The target was Microcin J25-processing protein McjB C-terminal domain-containing protein from Thalassospira sp. HJ, or possibly one domain of it: MLEAAFRLVVTWLIITGLPYSRIVPRHGACRSAAEGVERDLSVRLMAEQQLTVQEIRWAIDVAVQHLPINTLCLHQAMVGQRMLRWRKIPSVLFYGLKRDCPVSEFETHAWLVAGQCPVTGYPQAARFDAFASFW

The starting binder was an antibody Fv: VH: DVKLVESGGGLVKLGGSLKLSCAASGFTISSYRMSWVRQTPEKRLELVAVIPLKGSDTYYPDTVKGRFTISRDNAQNTLYLQMSSLKSEDTALYYCARYNYSGGAYMAYWGQGTTLTVSS VL: DVVMTQTPLSLPVSLGDQASISCRSSQSVYESYRLQYFHWYLQKPGQSPKLLIYKASSRASGVPDRFSGSGSGTDFTLKISRVEAEDLGVYFCSQIQSYSTTFGGGTKLEIK

The site included a helical stretch of the target carrying A34, V37, E38 and L41, a largely nonpolar patch running from Q116 through P118 and Y122 to A126, and the charged residues R44, R99 and D129. In the starting design, heavy-chain R33, L53 and Y101 gathered around target E38, while the light chain reached target S42, R99, Q116, P118, F128 and D129. Numbering is sequential along each chain. All structures here were predicted, and the changes in binding were computed from them, not measured.

The first variant combined light-chain V29L and Y30N and was predicted to stabilize the complex relative to the start. Neither original CDR-L1 residue had a consistent contact. Light-chain L29 still had none, but N30 hydrogen-bonded to the backbone of target Q116 and lay against C117 and P118. Along the same loop, light-chain S32 met target Y122, and light-chain L35 and Q36 met target A126. This suggested a better-seated loop, though neither mutation was tested alone. The variant became the running best.

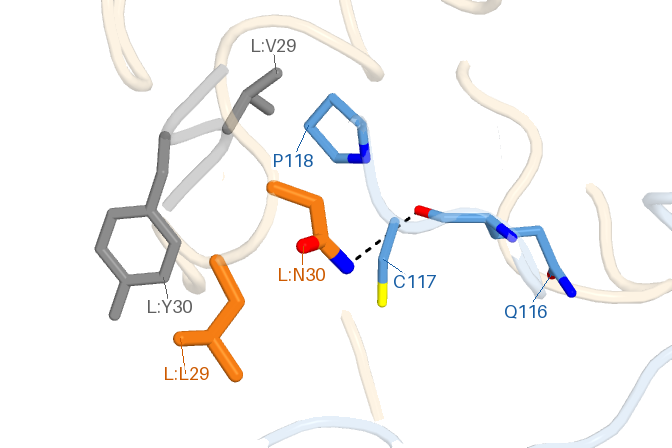
Light-chain V29L and Y30N with target Q116, C117 and P118, the old binder laid onto the new pose (old side chains gray, new ones orange, target residues blue). Throughout, dashed lines are the polar contacts of just the one model drawn; some don't hold up in repeat predictions, and the text doesn't count them.

Heavy-chain Y101F with light-chain Y54S came out behind the running best in the prediction. In CDR-H3, phenylalanine kept the packing against target A34, V37 and E38 and added L41, but lacked the hydroxyl that had bonded to E38. The light-chain framework tyrosine had only grazed target R99 and D129, and serine made no lasting contact. The binder also shifted, gaining a salt bridge from heavy-chain K54 to target E35 while light-chain N30 lost its bond to target Q116. Either mutation could have been responsible, and both were dropped.

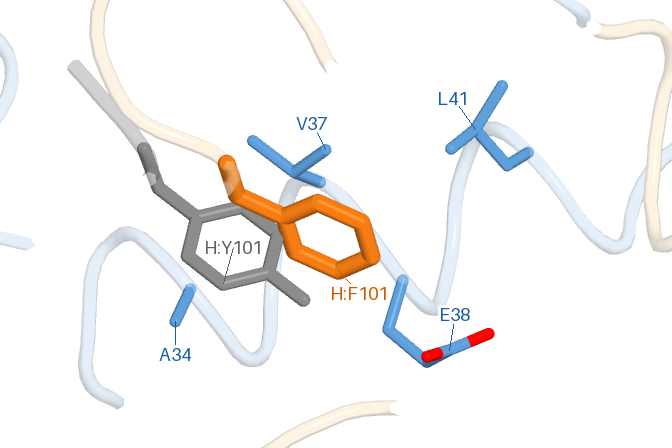
Heavy-chain Y101F with target A34, V37, E38 and L41.

Pairing heavy-chain Y101V with light-chain K55D was predicted to destabilize the complex severely. No reliable pose emerged, so only the old contacts offered clues. Valine lacked the ring and hydroxyl that had engaged the target helix. In CDR-L2, lysine had bonded to the backbone of target F128 and formed a salt bridge with D129, which an aspartate would probably repel. The running best stayed unchanged.

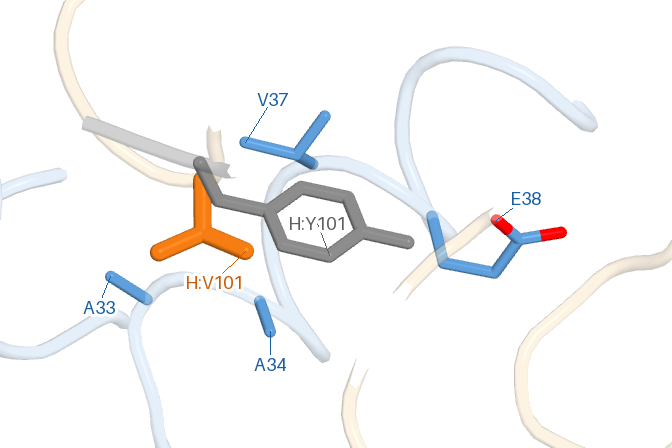
Heavy-chain Y101V with target A33, A34, V37 and E38.

With light-chain S98P and Y99S, the next variant came out ahead in the prediction. In CDR-L3, position 98 traded hydrogen bonds to target Q116 for packing against it, while position 99 traded packing against target R44 for a hydrogen bond. Light-chain Y54 gained contacts with target D129, and light-chain N30 lost those with target Q116 and C117. Proline may have stiffened the loop, and serine may have suited arginine's polar tip, but their effects were not separated. Both mutations were carried forward.

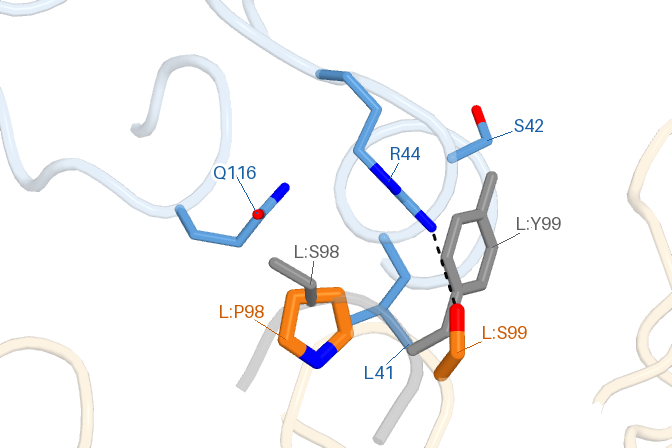
Light-chain S98P and Y99S with target L41, S42, R44 and Q116.

Light-chain Y33V, on its own, was predicted to stabilize the complex. The CDR-L1 tyrosine had hydrogen-bonded to target D40 and rested on V113, Q116 and P118. Valine gave up D40 and V113, kept Q116 and P118, and added Y122. Light-chain L29 also came into contact with target Q116. A compact, branched side chain apparently let the loop fit this patch well enough to outweigh a lost hydrogen bond. The mutation joined the running best.

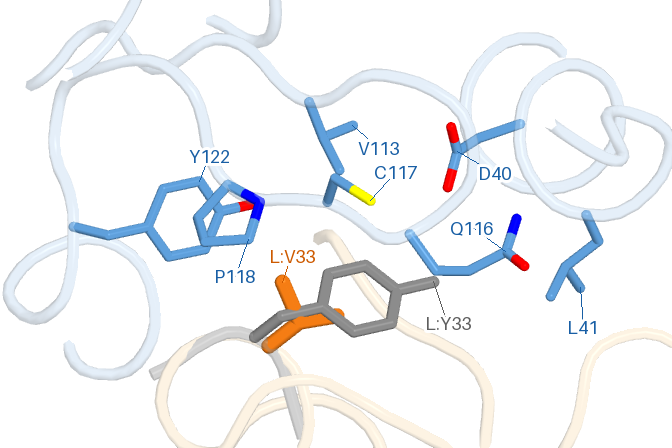
Light-chain Y33V with target D40, L41, V113, Q116, C117, P118 and Y122.

Heavy-chain R33N fell far behind in the prediction and was discarded. The CDR-H1 arginine had lain against target E38 and formed a salt bridge with it. The variant could not be placed with confidence, but asparagine, being shorter and neutral, presumably could not replace that pairing.

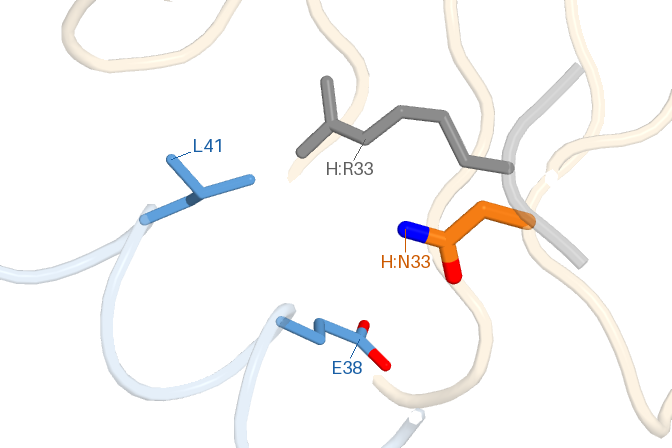
Heavy-chain R33N with target E38 and L41.

Together, heavy-chain L53I and light-chain L35F were predicted to destabilize the complex strongly. Each position kept its partner: target E38 for the CDR-H2 isoleucine and target A126 for the CDR-L1 phenylalanine. The losses lay nearby, where light-chain L29, Q36 and Y37 parted from target Q116, A126 and L41, respectively. The bulkier ring may have displaced CDR-L1, although a cost from isoleucine's different branching could not be excluded. Neither mutation was kept.

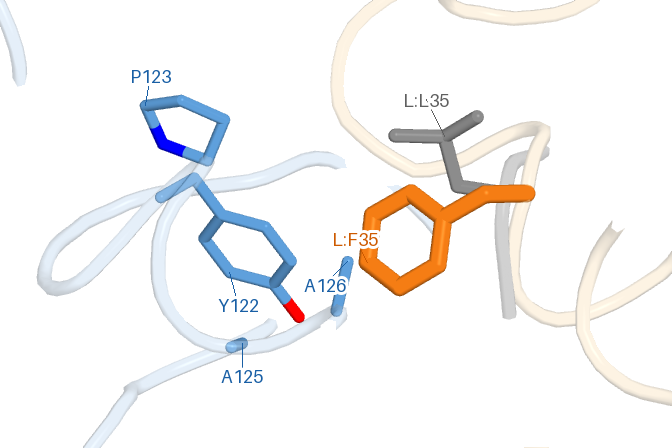
Light-chain L35F with target Y122, P123, A125 and A126.

The variant carrying light-chain Y54F and S58A came out behind in the prediction. Both new side chains touched target R99, which the serine had only brushed. However, the tyrosine's hydrogen bond to R99 disappeared, as did one from the backbone of light-chain R59. Nonpolar contact seemed a poor substitute for hydrogen bonds to this charged target residue, and the pair was set aside.

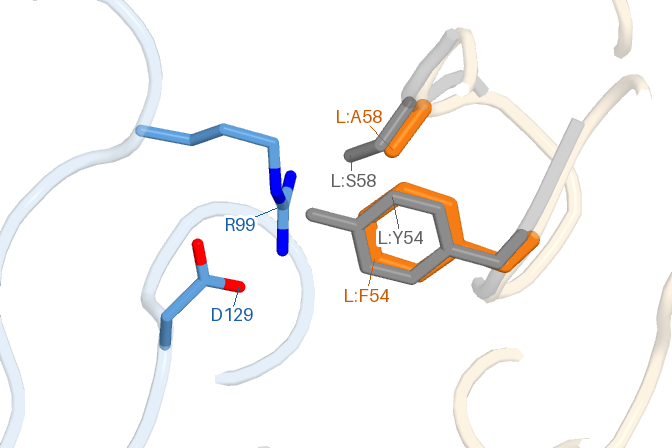
Light-chain Y54F and S58A with target R99 and D129.

For heavy-chain Y101D with light-chain K55R, the prediction was a large destabilization. Aspartate touched only target A34, losing V37 and E38, and its charge was probably unwelcome near that glutamate. Arginine bonded to the backbone of target A125 and F128, but made no salt bridge with D129 and sat near the like charge of target R99. With both positions disturbed, the cost could not be assigned to one. The running best stood.

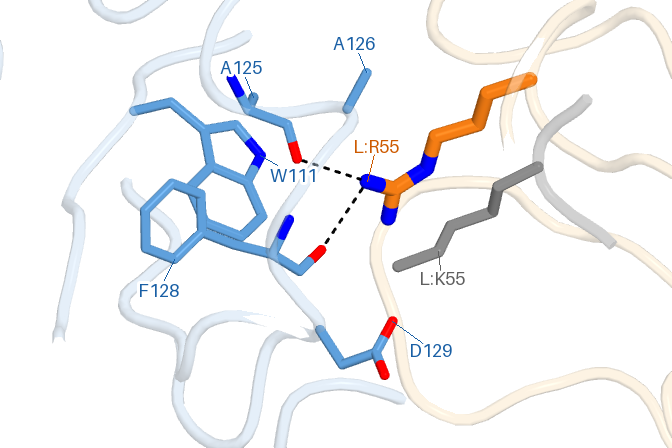
Light-chain K55R with target W111, A125, A126, F128 and D129.

Light-chain R59Q was predicted to destabilize the complex and was not kept. The CDR-L2 arginine had hydrogen-bonded to target R99 through its own backbone, whereas glutamine had no persistent contact. Since glutamine has the same backbone atoms, the effect was probably indirect, perhaps through the position of the loop.

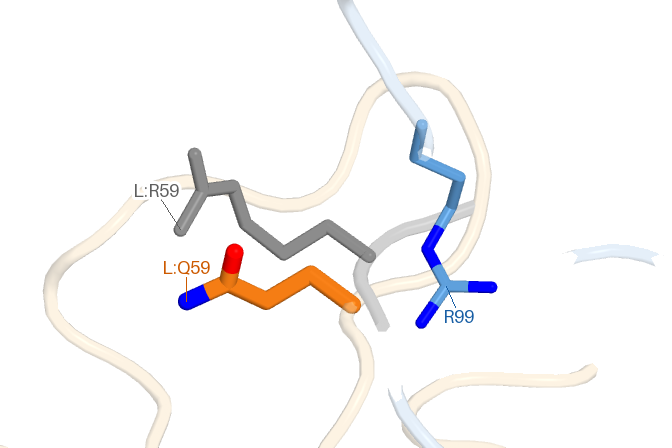
Light-chain R59Q with target R99.

Heavy-chain R33F, combined with the light-chain reversion L29V, came out far behind in the prediction. The resulting pose was too uncertain to interpret. Phenylalanine could not reproduce arginine's salt bridge with target E38, a likely cost given the result for heavy-chain R33N. Shortening light-chain L29, which had touched target Q116, may have added to it. Both mutations were dropped.

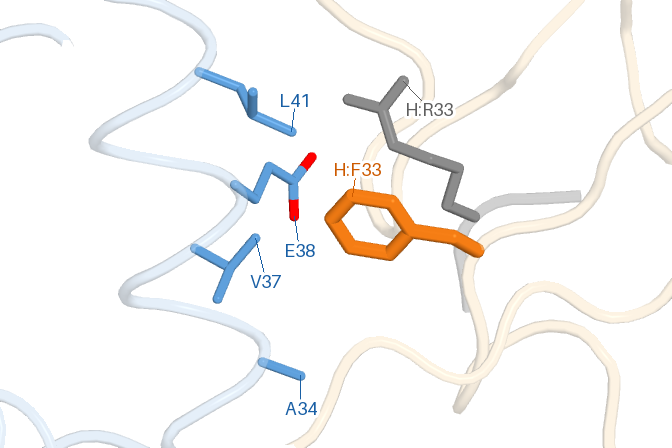
Heavy-chain R33F with target A34, V37, E38 and L41.

The single mutation heavy-chain S102I was predicted to destabilize the complex greatly. Isoleucine still touched target D129, but the backbone-to-backbone hydrogen bond with target A130 was gone. Light-chain L29, V33 and L35 also lost their contacts with target Q116, Y122 and A126, respectively. The larger side chain may have held CDR-H3 off the target strand and unsettled the light chain in turn. Serine was retained.

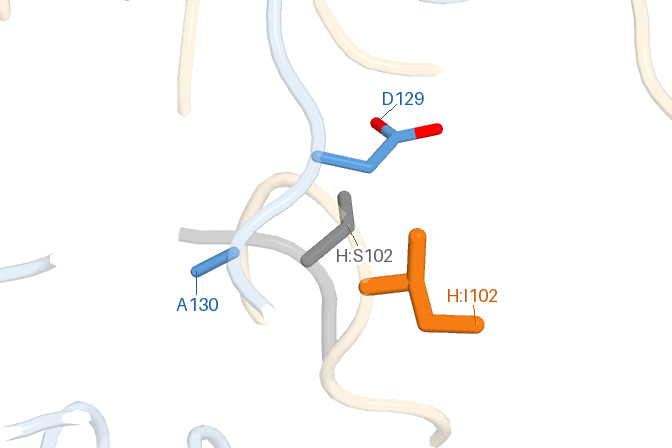
Heavy-chain S102I with target D129 and A130.

Light-chain V33A left the design far behind the running best in the prediction. Valine had spanned target Q116, P118 and Y122, while alanine reached only P118. Light-chain L29 and Q36 also came away from target Q116 and A126, respectively. The earlier gain from replacing tyrosine thus seemed to reflect fit more than smallness, with alanine too short to fill the space. Valine stayed.

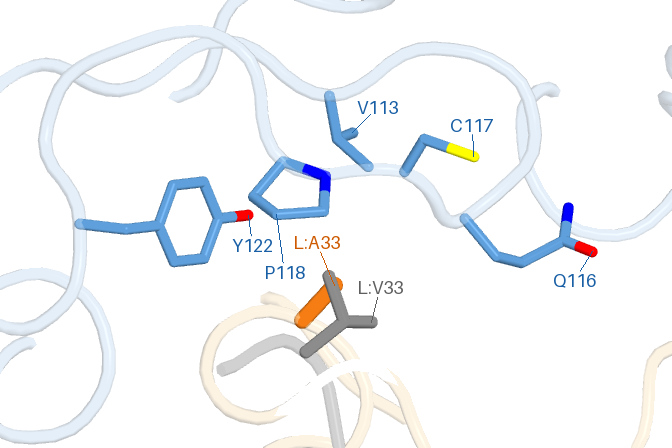
Light-chain V33A with target V113, Q116, C117, P118 and Y122.

Tried alone, light-chain K55R was predicted to destabilize the complex sharply. Arginine kept the salt bridge with target D129 and the bond to the F128 backbone, and even added a bond to the A126 backbone. But it again lay close to positively charged target R99. Heavy-chain S102 also exchanged its packing against target D129 and backbone bond with A130 for a hydrogen bond to D129, and light-chain L29 left target Q116. Keeping the charge was not enough, perhaps because the broader arginine disturbed its neighbours. The mutation was discarded.

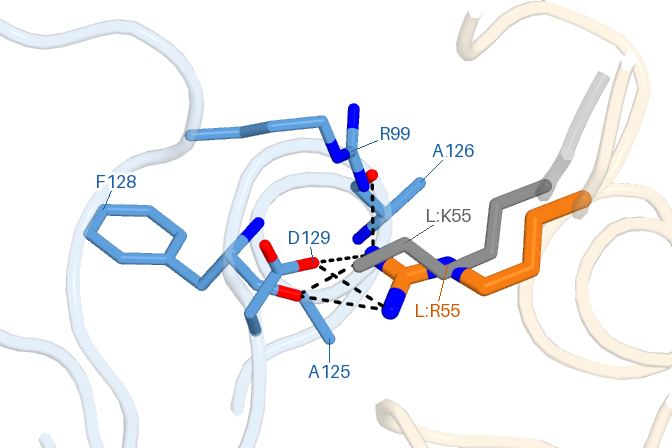
Light-chain K55R with target R99, A125, A126, F128 and D129.

The light-chain reversion V33Y, together with light-chain Q36I, came out far behind in the prediction. The binder moved, and tyrosine met target Q54 instead of Q116, P118 and Y122. The glutamine had hydrogen-bonded to target Y122 and rested against Y122 and A126, whereas isoleucine found no regular partner. Light-chain L35 picked up target V113 and Q116, but heavy-chain S102 lost target D129 and A130. Tyrosine had already fared worse than valine here, so the isoleucine's own share remained unclear. Neither mutation was adopted.

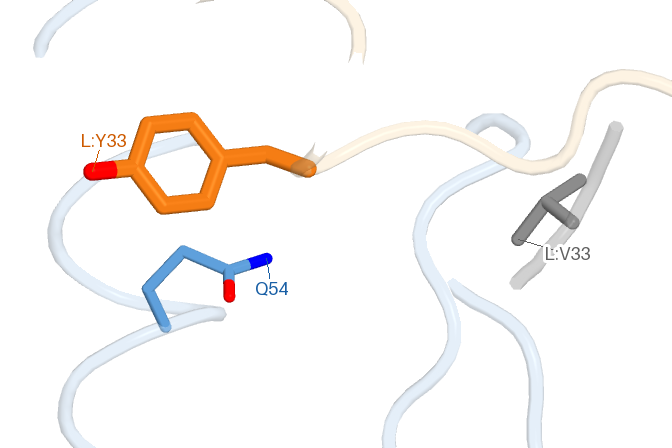
Light-chain V33Y with target Q54, the old binder laid onto the new pose.

The best design overall carried light-chain V29L, Y30N, Y33V, S98P and Y99S, with the heavy chain unchanged. It came out far ahead of the start in the prediction, and its interface was modelled with confidence.

Its sequence was: VH: DVKLVESGGGLVKLGGSLKLSCAASGFTISSYRMSWVRQTPEKRLELVAVIPLKGSDTYYPDTVKGRFTISRDNAQNTLYLQMSSLKSEDTALYYCARYNYSGGAYMAYWGQGTTLTVSS VL: DVVMTQTPLSLPVSLGDQASISCRSSQSLNESVRLQYFHWYLQKPGQSPKLLIYKASSRASGVPDRFSGSGSGTDFTLKISRVEAEDLGVYFCSQIQPSSTTFGGGTKLEIK

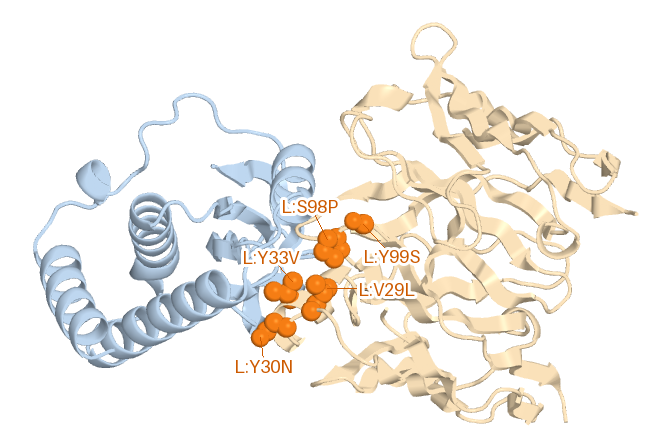
The whole final complex, with the target pale blue, the binder pale orange and the side chains that differ from the start shown as orange spheres.

Taken together, the predictions favored a binder that held target E38 with a positive heavy-chain R33 and with both the ring and hydroxyl of heavy-chain Y101. At the target strand from F128 to A130, they favored a small heavy-chain S102 and lysine over arginine at light-chain 55. Target R99 was best served by hydrogen bonds from light-chain Y54 and the backbone of light-chain R59. The gains came around target Q116, P118, Y122 and R44, most clearly from a medium-sized nonpolar valine at light-chain 33, and also from the light-chain pairs L29 with N30 and P98 with S99.

The predictions argued against removing the charge at heavy-chain 33, adding bulk at heavy-chain 102, and making light-chain 33 much larger or smaller. Replacements of heavy-chain L53 and Y101 and of light-chain L35, Q36 and Y54 also came out behind, although only in paired mutations. Even conservative swaps were predicted to be costly when neighbouring contacts were lost with them.